# Mutating a nanobody against an archaeal DUF424 protein

The target was a DUF424 domain-containing protein from Candidatus Woesearchaeota.

Target sequence: MIVKTHISNDNKLILAICDNGLIGNKYEEGEKQLDLASSFYNGKKMEEEAVIELIEKAHIINAVGKDSVDCCLKAGVVDKNNIGRIKGIPYAYMVGF

Starting nanobody (VHH), 125 residues: EVQLVESGGGLVQPGGSLRLSCAASGVTYETLIVGWFRQAPGKGREFVATHFNIAGLGRTNYADSVKGRFTISRDNAGNSVYLQMNSLRAEDTAVYYCLFLSMVAPDSDELGEYWGQGTQVTVSS

A model of the two together, with the target as the first chain:
């Protein structure tokens, strides 16, 4: 998975998590758009175990792709009933404020 | 300098309605998340509503306690955020704060977390 860590000015951890094969691509479906070339996702490759450790510390998570969303489901931070889709690509988010 | 100013609070009877506004100034880069949070006396800050617009995907979330009664919206320019509050109850009494989470630079790993000063909502007979 490709993971970008963001830190707020109040030291809150925000994660952008994306599948390797999706990074850099753009998708459109009706009025929905998904731009995975955005700098928000321009992170580093991480193994699942490291990603789960970061997820447990994060206040905000935005995950795109099957592997990335499944990782969030394994970590128990997203609800399977709140997964969105664009072009069959799942995405999820968590806000822990 | 980023400034967020809430308005529209006040005293209202149970079952009434209010519309809160949050005007942002000084935000230069993309705003990824806007939201409303509230804090009742003696309690911690509670999530009310958020709207994500990250990489073109928009999604709105509400706390279970406000679903069907509250609606978050944003103007086309994205500098103002609103909270329409209908069917108000005594337990909605709180100071309401708006949140902007925005990029501070195109490639920075830092995000700007900005909060307003709050507006008081009191629901009482």
């Amino acid at each position: 998975m490709i993971v970008k860590t963001h830190i707020s000015n109040d030291n809150k951890l925000i994660l952008a998590i994306c599948d390797n094969g999706l990074i850099g691509n753009k998708y459109e479906e009706g009025e929905k758009q998904l731009d995975l070339a955005s700098s928000f996702y321009n992170g580093k490759k991480m193994e699942e175990e490291a990603v789960i450790e970061l997820i447990e510390k994060a206040h905000i998570i935005n995950a795109v792709g099957k592997d990335s969303v499944d990782c969030c489901l394994k970590a128990g931070v997203v609800d399977k009933n709140n997964i969105g889709r664009i072009k069959g690509i799942p995405y999820a988010y968590m806000v822990g404020f | 300098e980023v400034q967020l100013v809430e308005s529209g609070g006040g005293l209202v009877q149970p079952g009434g309605s209010l519309r809160l506004s949050c005007a942002a100034s000084g935000v230069t880069y993309e705003t990824l998340i806007v939201g409303w949070f509230r804090q009742a006396p003696g309690k911690g800050r509670e999530f009310v509503a958020t709207h994500f617009n990250i990489a073109g995907l928009g999604r709105t979330n509400y706390a279970d306690s406000v679903k069907g009664r509250f609606t978050i919206s944003r103007d086309n320019a994205g500098n103002s955020v609103y909270l329409q509050m209908n069917s108000l109850r005594a337990e909605d009494t709180a100071v309401y704060y708006c949140l902007f989470l925005s990029m501070v630079a195109p490639d920075s790993d830092e995000l700007g977390e900005y909060w307003g000063q709050g507006t008081q909502v009191t629901v009482s007979s």

All structures and binding changes described here came from computer predictions, with no laboratory measurement. Residues are numbered sequentially along each chain, not by an antibody scheme.

The starting nanobody gripped the target's strands with two loops. In CDR2, Ala55 and Leu57 formed backbone hydrogen bonds with target Asp35 and Gln33, while Phe52, Arg59 and framework Asn61 gathered around target Tyr93. In CDR3, Asp109 and Leu111 paired with the target backbone at Ile7 and Asn9. The binder's Leu32 and Ile54 rested against Phe40 in a target helix, and its Phe37, Leu99, Glu113 and Trp115 surrounded the target's terminal Phe97.

Each variant was built on, and compared with, the best design so far, called the template.

## 1. F52M

F52M was predicted to come out ahead of the starting design. In CDR2, Phe52 had lain against target Tyr93 and Val95, and methionine kept only Tyr93. Nearby, the binder's Thr50 and Asn61 gained hydrogen bonds to Tyr93 and Arg59 reached target Tyr91, although Leu57 lost target Ile86. A flexible, nonpolar side chain may have let its neighbors settle more closely than the rigid ring allowed. F52M entered the template.

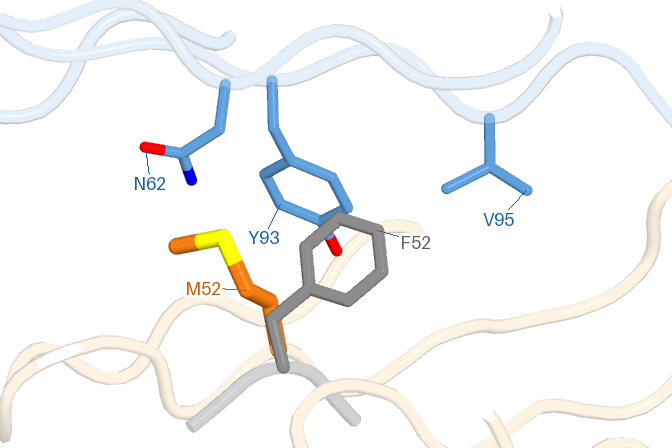
F52M beside target Asn62, Tyr93 and Val95, with the old side chain gray, the new one orange and target residues blue. These views use one predicted model apiece and draw its polar contacts as dashes; only those that persist from model to model count as bonds in the text.

## 2. D107S

The computed effect of D107S on binding was about neutral. Asp107 in CDR3 had touched target Ser39, whereas serine made no lasting contact. That contact apparently contributed little, and the template stayed as it was.

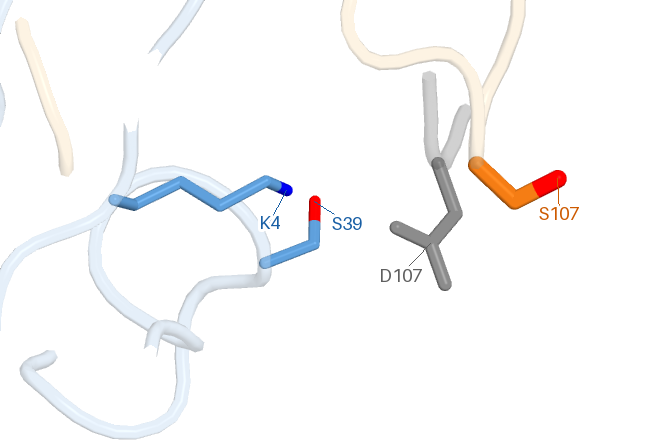
D107S with target Lys4 and Ser39.

## 3. A55I

With A55I, the nanobody was expected to bind far worse. Ala55 in CDR2 had sat against target Asp35, their backbones hydrogen-bonded. The variant could not be placed reliably on the target, so its contacts are unknown. A bulky, branched side chain probably did not fit where the backbones came so close.

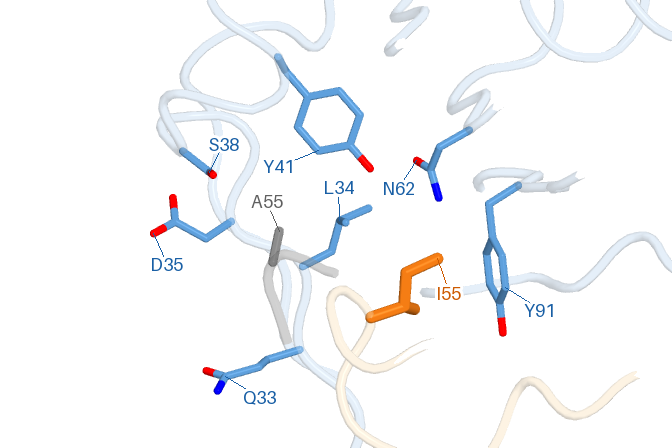
A55I overlaid on the template's pose, near target Gln33, Leu34, Asp35 and Tyr41.

## 4. G56Q+M103R

With G56Q+M103R introduced, the predicted affinity rose. Gly56 in CDR2 had only grazed target Gln33, while glutamine lay against both Gln33 and Asp35. In CDR3, Met103 had no steady partner, but arginine hydrogen-bonded to target Ser39, as did the binder's Asp107. Some contacts elsewhere lapsed, including Glu113 with target Phe97.

Both new side chains were long and polar, plausibly suiting these polar patches, but neither was tested alone and neither can take the credit. Both joined the template.

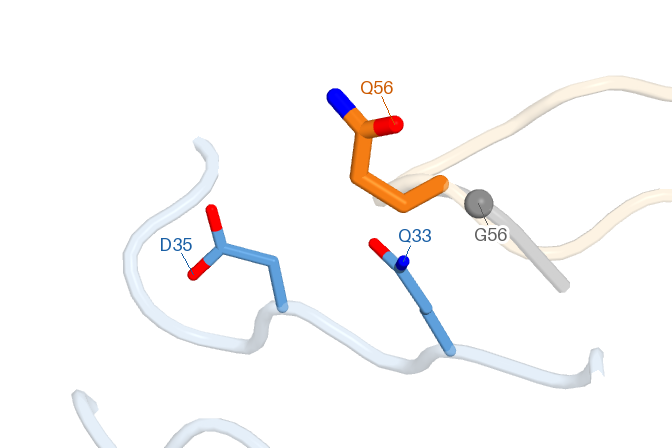
G56Q with target Gln33 and Asp35.

## 5. I54V

I54V was a large predicted loss for binding. Ile54 in CDR2 had leaned on target Phe40, and with valine the model found no dependable binding arrangement. Valine is just one carbon smaller, which suggests that this hydrophobic contact needed isoleucine's full reach.

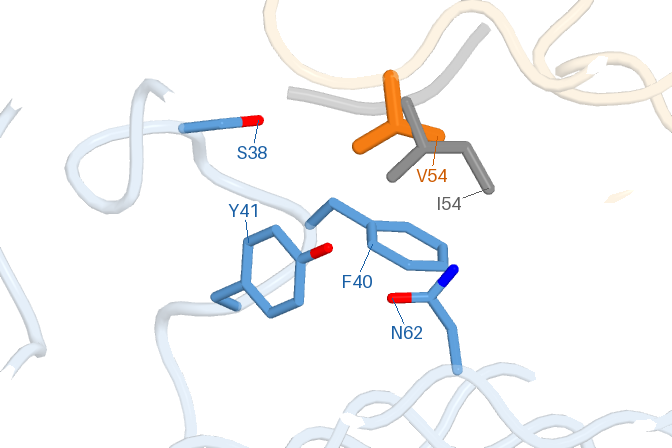
I54V near target Ser38, Phe40, Tyr41 and Asn62.

## 6. Q56Y

Q56Y came out far behind the template in the predictions. Tyrosine touched the same target residues as glutamine, Gln33 and Asp35, while the binder's Ala55 lost target Tyr41 and Asp107 lost its packing against target Ser39. A rigid ring may suit this polar spot poorly, but these modest changes do not explain so large a drop.

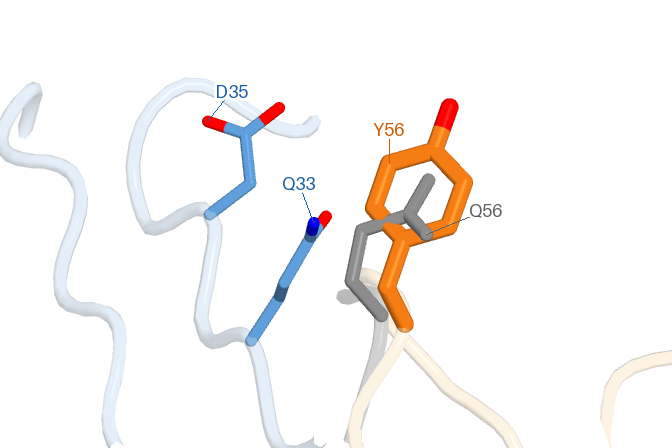
Q56Y with target Gln33 and Asp35.

## 7. I54P

The modelled effect of I54P on binding was strongly detrimental. It replaced the isoleucine resting on target Phe40, and no trustworthy complex emerged. Like valine, proline has a shorter reach. It also constrains the backbone, which could have disturbed the pairing of neighboring Ala55 with the target.

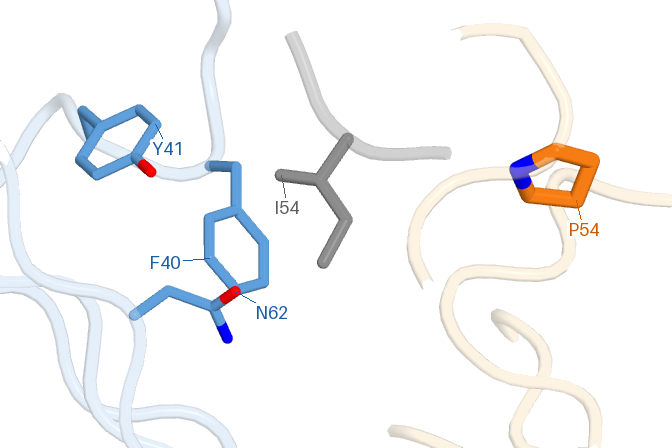
I54P overlaid on the template's pose, near target Phe40, Tyr41 and Asn62.

## 8. L32K

The nanobody carrying L32K was predicted to bind much more weakly. Leu32 in CDR1 had also covered target Phe40, and the lysine variant's position on the target was left uncertain. Trading a branched hydrocarbon for a charged side chain probably spoiled the hydrophobic cover over that ring.

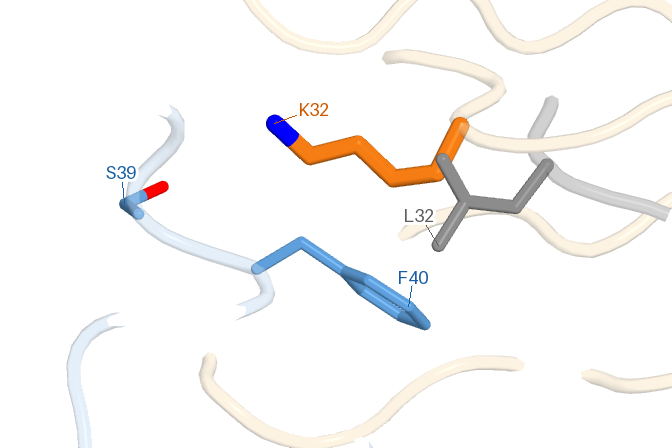
L32K near target Ser39 and Phe40.

## 9. E113L

With E113L, the computed affinity rose sharply. Glu113 in CDR3 had formed a salt bridge with target Lys12 and a hydrogen bond to Ser8, but it also sat near the like charge of target Asp10. Leucine gave up those side-chain bonds, stayed against Ser8 and Lys12, kept the backbone hydrogen bond to Asn9 and reached Phe97. Elsewhere, among other shifts, the binder's Ile33 moved from target Ile60 to Val95, and Ile54 regained target Tyr41.

Relieving the repulsion and adding hydrophobic contact apparently outweighed the salt bridge. Lysine's long hydrocarbon stem can itself serve as a packing surface. E113L was carried forward.

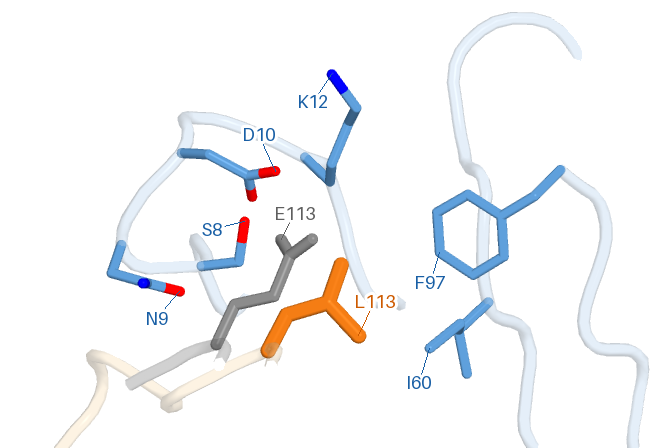
E113L among target Ser8, Asn9, Asp10, Lys12 and Phe97.

## 10. L113Y

L113Y was a major loss for modelled binding. Tyrosine kept leucine's partners and added a hydrogen bond to target His59. However, the binder's Ile33 and Phe37 both lost target Val95, and Thr50 lost its backbone hydrogen bond to target Tyr93. The larger ring may have shifted the wider interface, so a residue can gain contacts while the design suffers.

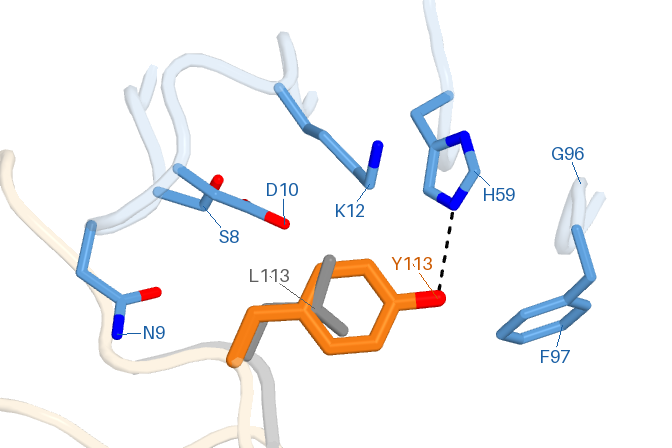
L113Y among target Ser8, Lys12, His59 and Phe97.

## 11. Y114F

Y114F was predicted to finish roughly level with the template. Either ring at this CDR3 position merely brushed target Asn9, so the hydroxyl seemed to matter little. The template kept tyrosine.

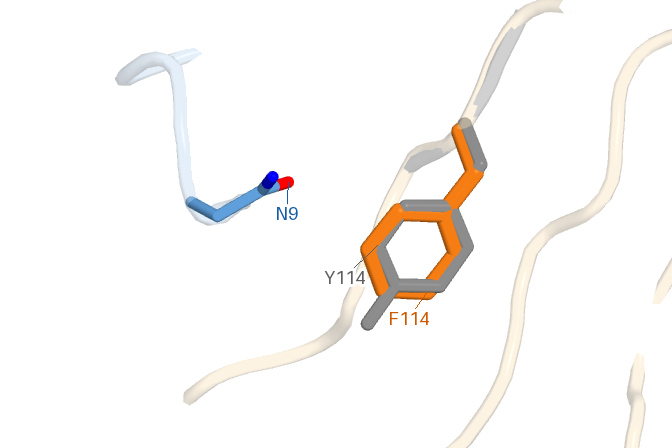
Y114F with target Asn9.

## 12. M52E

The predicted effect of M52E on binding was unfavorable. Glutamate stayed against target Tyr93, as methionine had, and added a hydrogen bond to target Asn62. Among the surrounding shifts, the binder's Ile33 left target Val95 and Ile54 left target Tyr41. Partly burying a carboxylate means stripping away water, a cost the new bond probably did not repay.

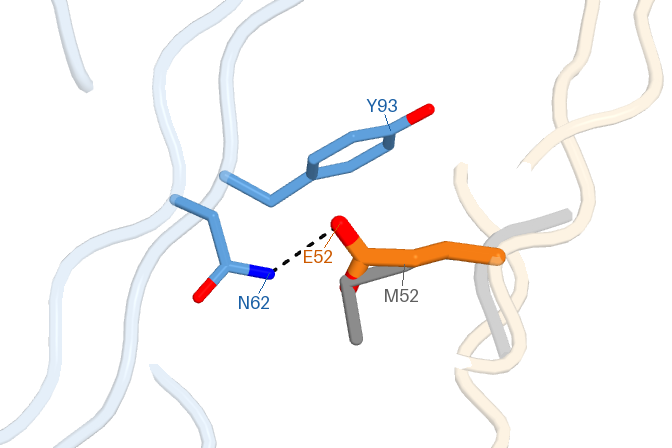
M52E with target Asn62 and Tyr93.

## 13. E110Y+L113N

With E110Y+L113N, the nanobody was expected to bind far less well. In CDR3, Glu110 had skimmed target Ile7, Ser8 and Asn9, and tyrosine lay more fully along them. Asn113 kept the backbone bond to Asn9 but abandoned Ser8, Lys12 and Phe97, hydrogen-bonding to target Asp10 instead. The binder's Leu99 also lost Phe97. Uncovering that ring is a plausible cause, although the two mutations were not separated.

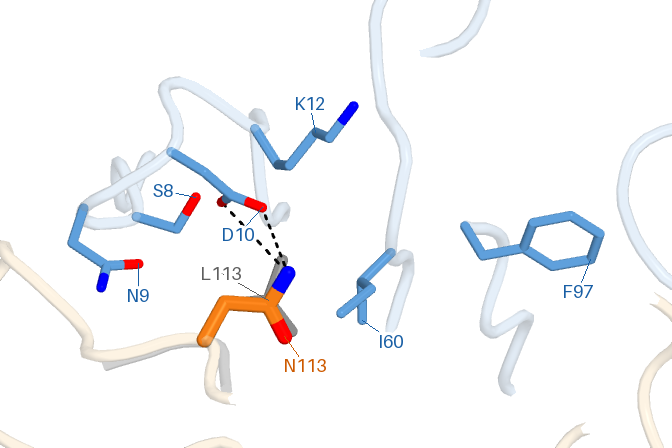
L113N near target Asn9, Asp10, Lys12 and Phe97.

## 14. L32P+L111S

When L32P+L111S was introduced, the modelled affinity fell steeply. Leu32 had covered target Phe40, while Leu111 in CDR3 had lain on target His6 and Ile14 and paired with the backbone of Ile7 and Asn9. The variant yielded no reliable placement. Proline could have distorted CDR1, and serine offers little hydrophobic surface, so either or both may have been responsible.

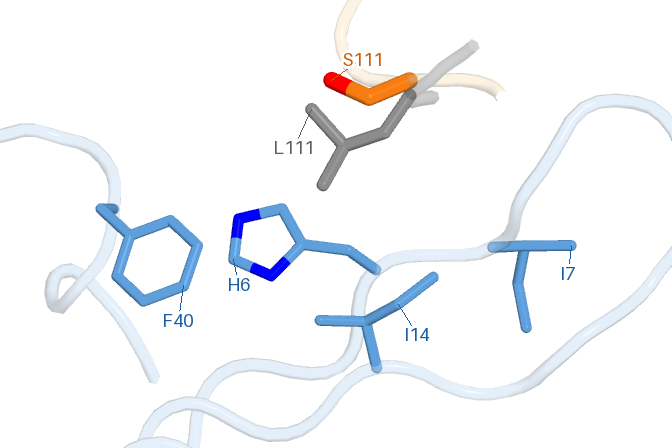
L111S overlaid on the template's pose, near target His6, Ile7 and Ile14.

## 15. L113V

L113V was a predicted loss for binding. Valine retained target Ser8, Phe97 and the backbone bond to Asn9, but no longer reached Lys12. It cost less than tyrosine had, suggesting that aliphatic chemistry suited this site and that leucine's length filled it best.

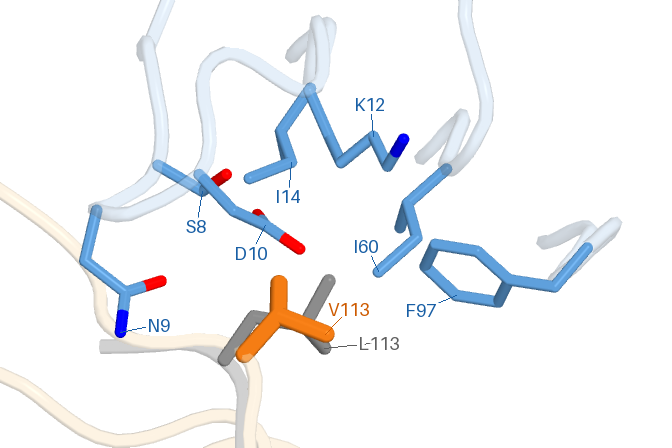
L113V among target Ser8, Asn9, Lys12 and Phe97.

## 16. G58F+S108T

G58F+S108T fell behind the template in computed binding. Phe58 in CDR2 only grazed target Tyr91, as glycine had, and Thr108 in CDR3 lost serine's faint touch on target His6. The binder's Leu99 moved from target Phe97 to Val95, and Leu113 lost target Ser8. The added bulk made no useful contact of its own and may have altered the loops, but the effect cannot be assigned to either mutation.

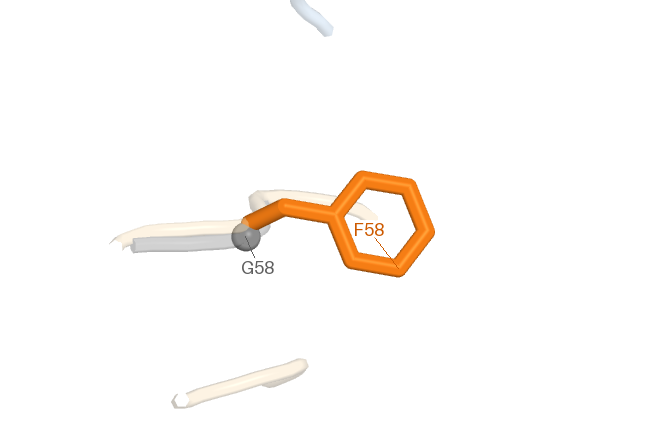
G58F, with no target residue close enough to be drawn.

## 17. L99V

The expected effect of L99V on binding was severely detrimental. Leu99 in CDR3 had pressed against target Phe97, whereas valine made no persistent target contact. The binder's Ile33 and Ile54 also lost target Val95 and Tyr41, respectively. As at positions 54 and 113, valine seemed too short for the job.

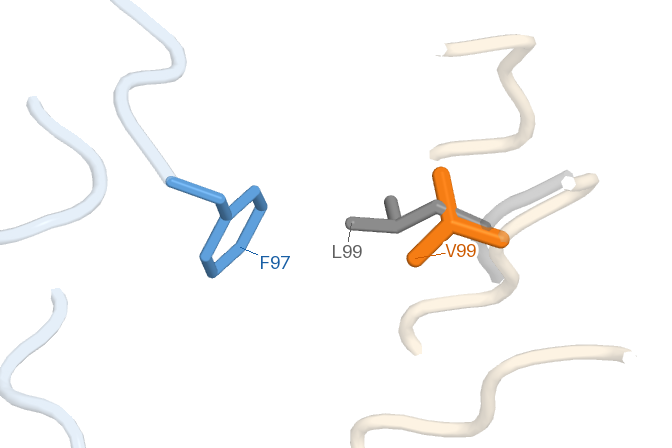
L99V with target Phe97.

## The final design and what the target wants

The best design carried F52M+G56Q+M103R+E113L. It was predicted to bind far better than the starting nanobody, with a confidently modelled interface.

Final sequence: EVQLVESGGGLVQPGGSLRLSCAASGVTYETLIVGWFRQAPGKGREFVATHMNIAQLGRTNYADSVKGRFTISRDNAGNSVYLQMNSLRAEDTAVYYCLFLSRVAPDSDELGLYWGQGTQVTVSS

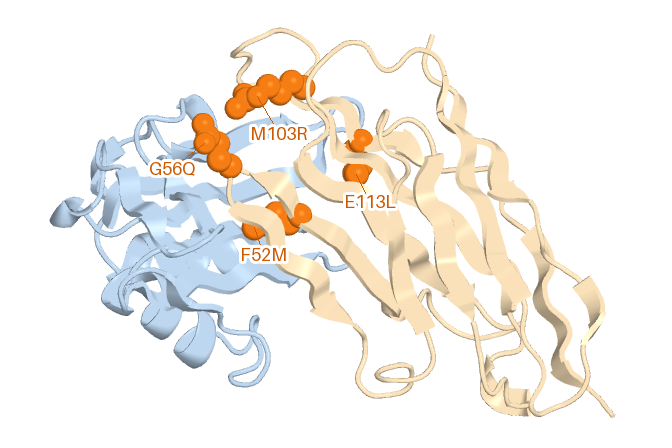
The final complex, with the target pale blue, the binder pale orange and the side chains that differ from the start as orange spheres.

The predictions favored well-fitted aliphatic side chains against the target's aromatic rings. Binder Leu32 and Ile54 covered target Phe40, while Leu99 and Leu113 joined framework Phe37 and Trp115 around target Phe97. Against target Tyr93, flexible, uncharged Met52 did better than phenylalanine or glutamate.

Backbone pairing held both loops in the model: binder Ala55 and Leu57 with target Asp35 and Gln33, and binder Asp109 and Leu111 with target Ile7 and Asn9. Position 55 appeared to need a small side chain. Polar Gln56 and Arg103 were favored as a pair, though Arg103's bond was not prominent in the final model, and conservative changes at 107 and 114 were tolerated.

The predictions argued against shortening 54, 99 or 113, placing charge at 32, 52 or 113, and adding bulky side chains at 55 or rings at 56 and 113. At 52 and 113, a nonpolar side chain that fitted was preferred over one that offered an extra hydrogen bond.